Fitting a minibinder to the helical face of an HxlR-type protein

A glycine, with no side chain to offer, sits in the middle of an otherwise greasy helical face on our target, an HTH hxlR-type domain-containing protein from Candidatus Marsarchaeota group 2. Every structure and outcome here is computed, and none rests on a binding measurement.

Target sequence: MEPNLRISKTVFSKWSIEILVVLYTYKSARFSEIQRVLPQLSSRILSLKLKSLERIGLIKRVVSRTRPPSTRYQLTDEGLIIVKMGDPVFLYLGLTKHFYHNILSTHPTEA

Starting binder, a three-helix minibinder: PREEMKAILERLFKKHSPGEVEALVDGFGREFLAPLEGFPDDPELREAIRRLRDNYDFMRDYIRERAEQ

That glycine is the target's G86, flanked by I81, I82, M85, V89 and F90. The binder's first helix starts out against the target's D77, E78 and K84, its second reaches toward F12, and its third runs from M85 to Y92.

Trial 1. Judged against the starting design, M5L, H16Y, E20A and G27T confer greatly diminished predicted binding. The binder's loop residue Y16 keeps the histidine's hydrogen bond to target E78 and adds packing on E2 and P3, while A20 removes a like charge near E2. These look harmless, but elsewhere the binder loses packing on V89 and M85. No single swap can be blamed, and all are dropped.

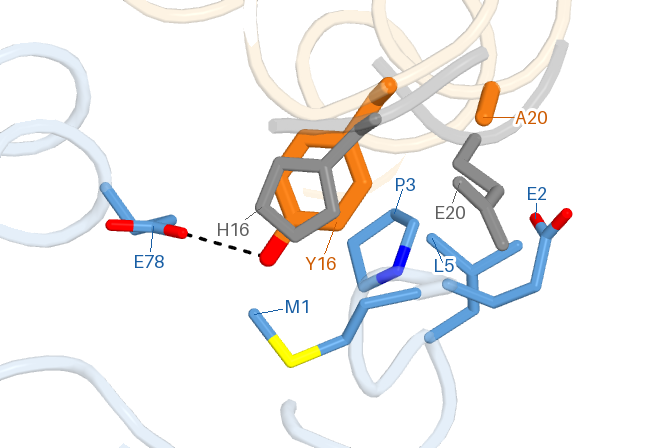
H16Y and E20A near target E2, P3 and E78, with old side chains gray, new ones orange and target residues blue. Dashes in these pictures mark polar contacts in a single prediction; the text counts only contacts that most of the models share.

Trial 2. Under F32L and L36Y, both in helix 2, the predicted affinity moves upward. Leucine keeps the target's F12 and F90 but gives up I17 and V89, and the tyrosine covers V89 as its predecessor did. Perhaps a smaller side chain seats better between the target's rings, though the swaps are not separated. Both are carried forward.

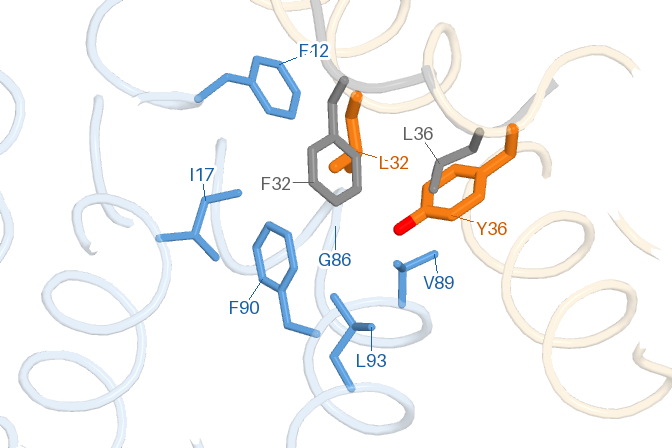
F32L and L36Y beside target F12, I17, V89 and F90.

Trial 3. The computed effect of E31P and L32I on binding, judged against the best design so far, is a large reduction. Binder position 31 loses the target's F12, and position 32 loses F90. Proline lacks a backbone NH and isoleucine branches close to the backbone, so together they plausibly distort helix 2. Neither is kept.

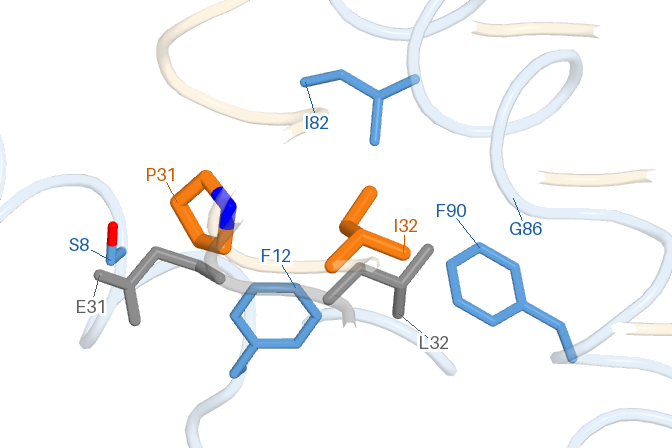
E31P and L32I near target S8, F12 and F90.

Trial 4. Here we examine L24F and E44G. Predicted binding is essentially unaffected. The ring in helix 2 adds the target's M1 and I82 to the leucine's contact with E78, while the glycine in helix 3 all but lets go of Y92. Gain and loss may cancel, or both may be small. The best design so far stands.

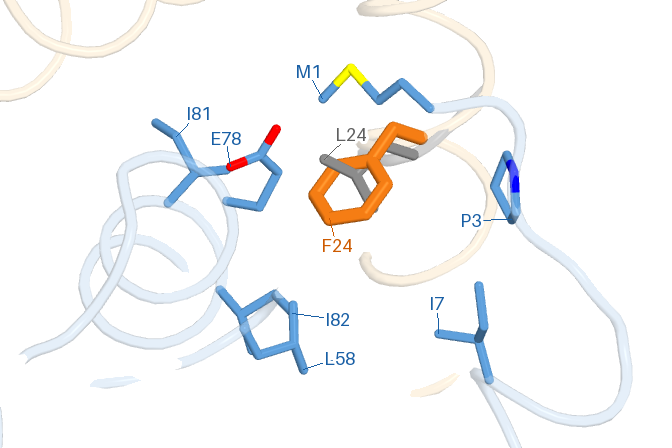
L24F among target M1, E78 and I82.

Trial 5. On this prediction, L9V, A23S, A48M and M59L would make binding about the same. The shorter valine in helix 1 draws back from target I81, while the methionine in helix 3 extends to Y92. Binder L59 still covers I81 and M85, and S23 only grazes target N4. These modest trades are not kept.

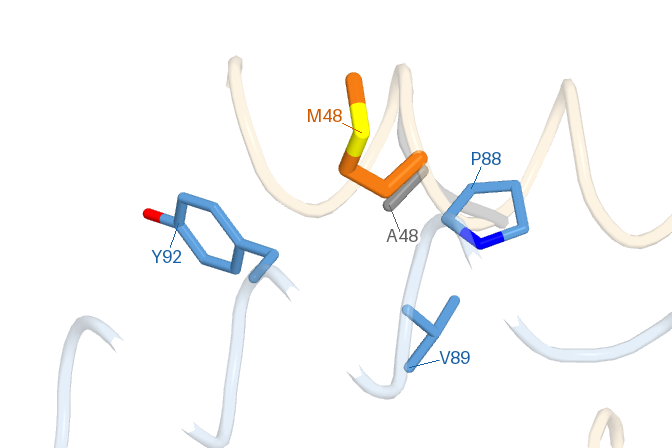
A48M beside target P88, V89 and Y92.

Trial 6. Against the best design so far, M5L, L24F, F28Y and L45M confer diminished binding in the model. Binder F24 spreads over the target's L5, L58, I81 and I82, and Y28 adds I7, F12 and a hydrogen bond to the S8 backbone. Positions 5 and 45 keep their partners. Burying a hydroxyl may be costly, but the richer contacts do not explain the loss. The set is dropped.

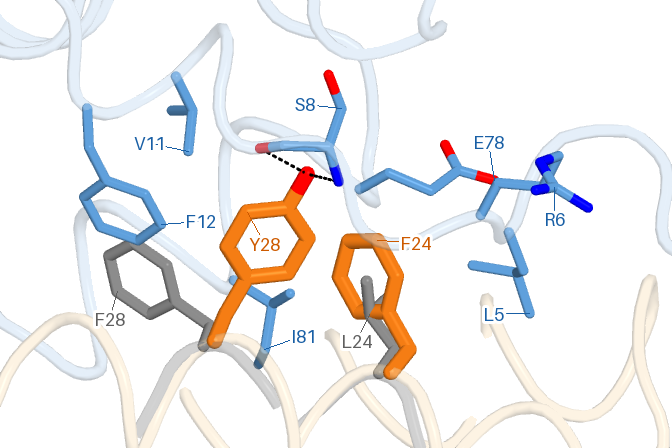
F28Y and L24F near target L5, S8, V11, F12 and I81.

Trial 7. Under G19R, G27T, F28M and R51A, the predicted affinity hardly moves. Threonine now packs on target N4, and the flexible methionine keeps V11 and I82 while adding I7 and S8. Binder R19 finds no lasting partner. Alanine still meets target P88, suggesting that the arginine's long tip is dispensable. None is adopted.

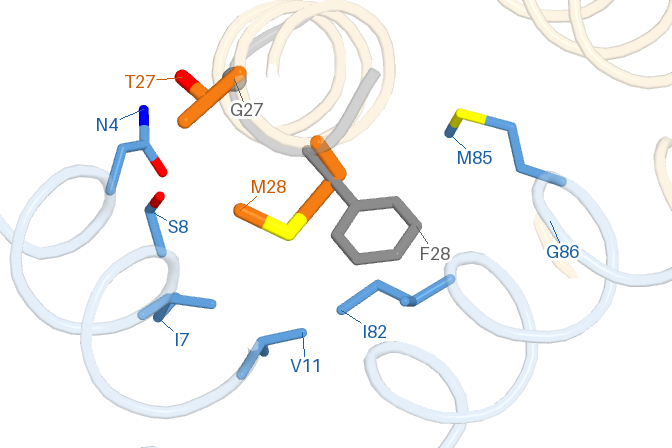
F28M and G27T near target N4, I7, S8, V11 and I82.

Trial 8. The predicted effect of L24F, P35K, L45M and R51A on binding is an improvement. Binder F24 adds the target's I7 and I82, with a backbone hydrogen bond to N4. Lysine reaches F12 where proline made no stable contact, and methionine extends from Y92 to L93. Replacing proline may also steady helix 2. Only P35K is new to the run, but the others may depend on context, so the credit is shared. All are carried forward.

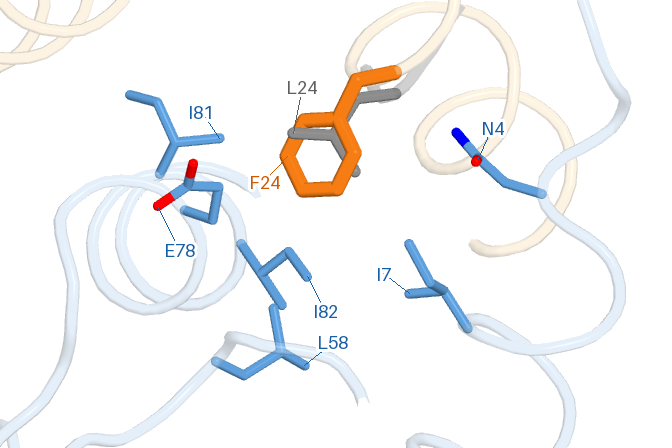
L24F among target N4, I7, E78 and I82.

Trial 9. Next come E44G and R60M, both in helix 3. Modelled binding is much the same with them. Glycine again nearly abandons the target's Y92, and binder position 60 stays off the interface with either side chain. The glutamate's packing therefore seems to be worth little. The best design so far is unchanged.

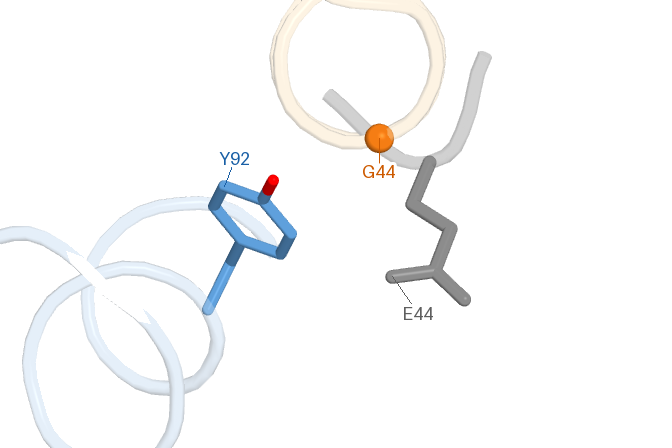
E44G beside target Y92.

Trial 10. On this prediction, A23R and F28I would make binding no different to speak of. Binder position 23 loses a backbone hydrogen bond to target N4 and merely brushes P3. Isoleucine keeps I82 and trades V11 and F12 for M85, so an aromatic ring appears optional here. Neither swap is taken up.

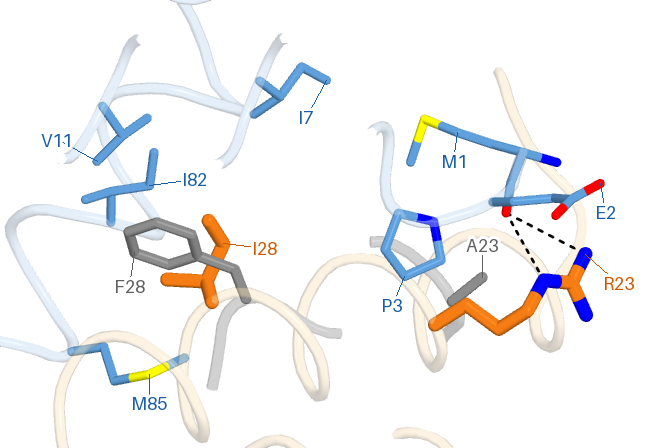
F28I and A23R near target P3, V11, I82 and M85.

Trial 11. Judged against the best design so far, G27T, F28I, E31G and E44G confer improved predicted binding. Threonine, in place of a glycine with no stable contact, packs on target N4 and hydrogen-bonds to it. Isoleucine spans V11, I82 and M85. The new glycines largely withdraw from F12 and Y92, while binder F24 gains target L58 and I49 gains V89. Trimming the glutamates may let the helices settle closer, though no swap is isolated. All are kept.

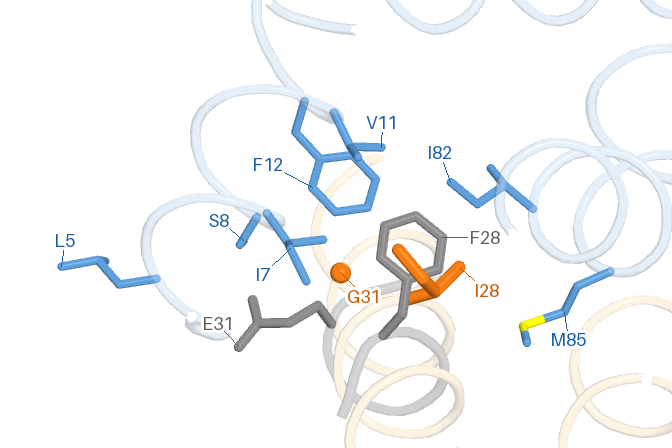
F28I and E31G near target S8, V11, F12, I82 and M85.

Trial 12. Under I28L and L52F, the computed affinity moves downward. Leucine at binder position 28 keeps the same partners. In helix 3, however, the phenylalanine holds the target's M85 and V89 but loses G86, and binder F24 comes off I81. The ring may be too bulky for the shallow hollow over the glycine. Both are dropped.

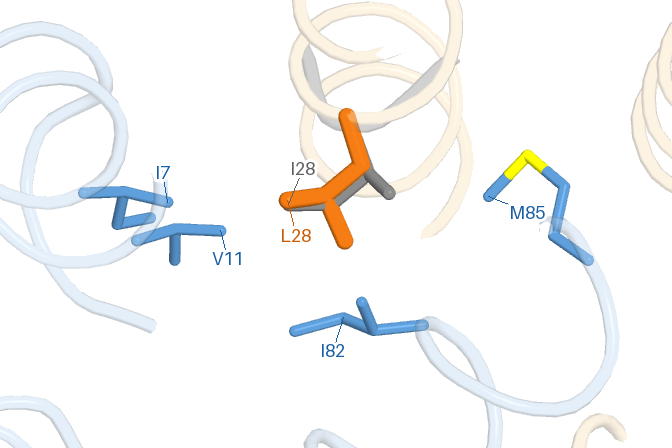
I28L beside target V11, I82 and M85.

Trial 13. The effect of E4L and D42Q on predicted binding is roughly neutral. Leucine in helix 1 still packs on target K84 but cannot form the salt bridge, and glutamine in the loop retains the hydrogen bond to Y92. Salt bridges exposed to water often contribute little, which would fit. We stay with the best design so far.

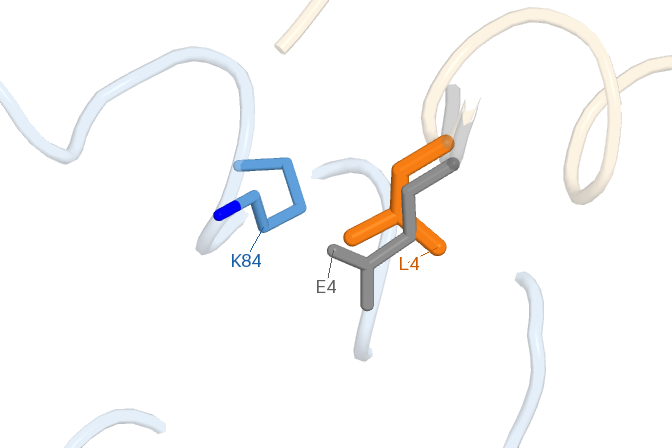
E4L beside target K84.

Trial 14. Here G44H and M45L are examined. Predicted binding is little affected. Histidine restores packing on the target's Y92, while leucine keeps Y92 but loses the methionine's reach to V89 and L93. This end of helix 3 seems tolerant, and neither swap is retained.

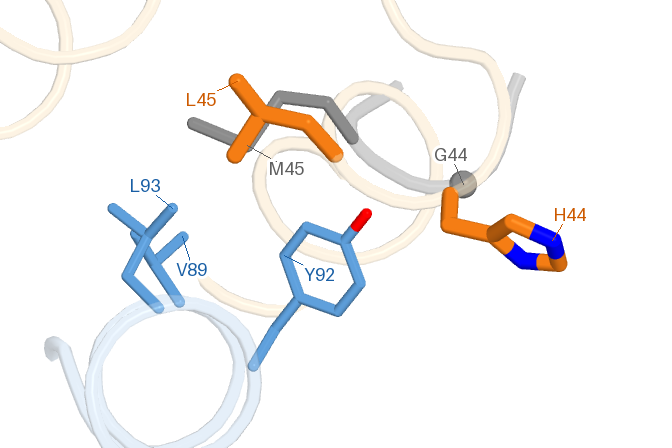
G44H and M45L near target V89, Y92 and L93.

Trial 15. On this prediction, G31S and L52F would make binding weaker. Serine gains a hydrogen bond to target S8 and packs on F12, but the phenylalanine again loses G86. Two losses sharing L52F point toward that ring, although it is never tried alone. The pair is set aside.

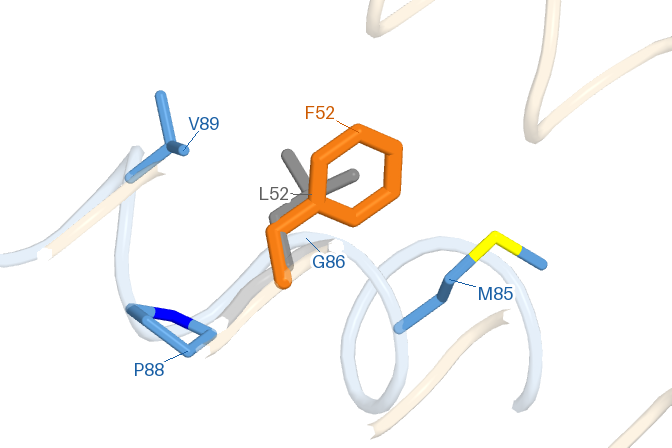
L52F near target M85, G86 and V89.

Trial 16. Against the best design so far, F24I and Y56S confer diminished computed binding. The binder's ring had lain across the target's M1, I7, L58, E78, I81 and I82, whereas isoleucine scarcely reaches E78. Serine in helix 3 still touches M85, with much less surface. Lost hydrophobic burial is the likely cost, and new polar contacts from helix 1 do not make up for it. Neither is kept.

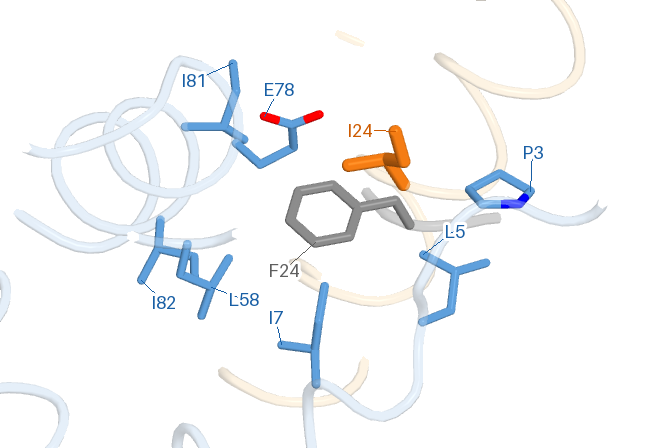
F24I near target I7, L58, E78, I81 and I82.

Trial 17. Under L9K, L52I, N55T and M59Q, the predicted affinity falls sharply. Binder N55 had hydrogen-bonded to the backbone of target K84 and M85, and M59 had packed on I81, K84 and M85. Neither replacement holds a contact. Isoleucine shifts from M85 toward P88, and lysine brings a charge beside the greasy I81. Helix 3 has probably lost its grip around M85, and all are discarded.

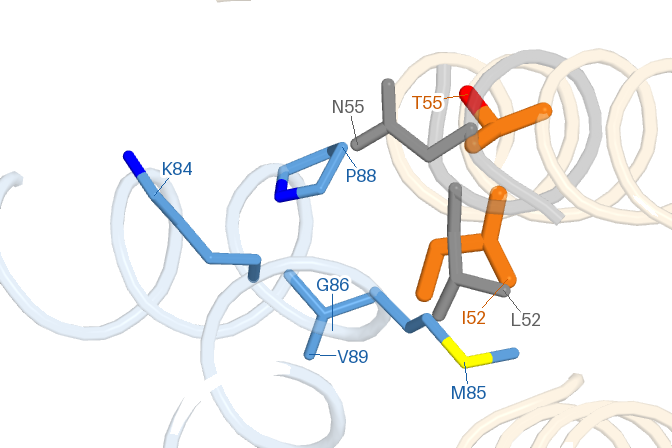
L52I and N55T near target K84, M85, G86, P88 and V89.

The best design overall comes from trial 11 and carries the swaps of trials 2, 8 and 11. It is predicted to bind far better than the start, with a confidently modelled interface.

Final binder: PREEMKAILERLFKKHSPGEVEAFVDTIGRGLLAKYEGFPDDPGMREAIRALRDNYDFMRDYIRERAEQ

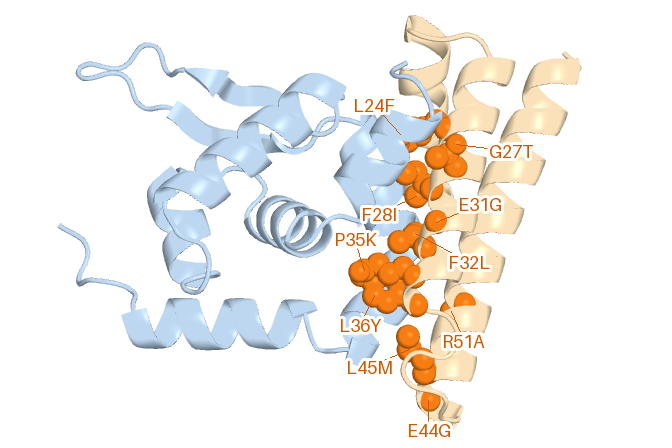
The final complex, with the target pale blue, the binder pale orange and side chains that differ from the start as orange spheres.

The predictions favor a continuous hydrophobic cover over the target's I81, I82, M85, G86, V89 and F90. On binder helix 2, that means a broad ring at 24, a medium nonpolar side chain at 28, leucine at 32 and tyrosine at 36, with T27 meeting target N4 and K35 resting on F12. On helix 3, they favor leucine at 52 over the glycine, asparagine at 55 to reach the target backbone, and bulky side chains at 56 and 59 against M85. The binder's R11, K15 and H16 supply polar partners for target D77 and E78, while binder positions 4, 44, 45 and 51 look forgiving. Since the swaps come in groups, the warnings are inferences: avoid proline at 31 together with isoleucine at 32, a phenylalanine at 52, isoleucine in place of the ring at 24, and changes that uncover the target's M85.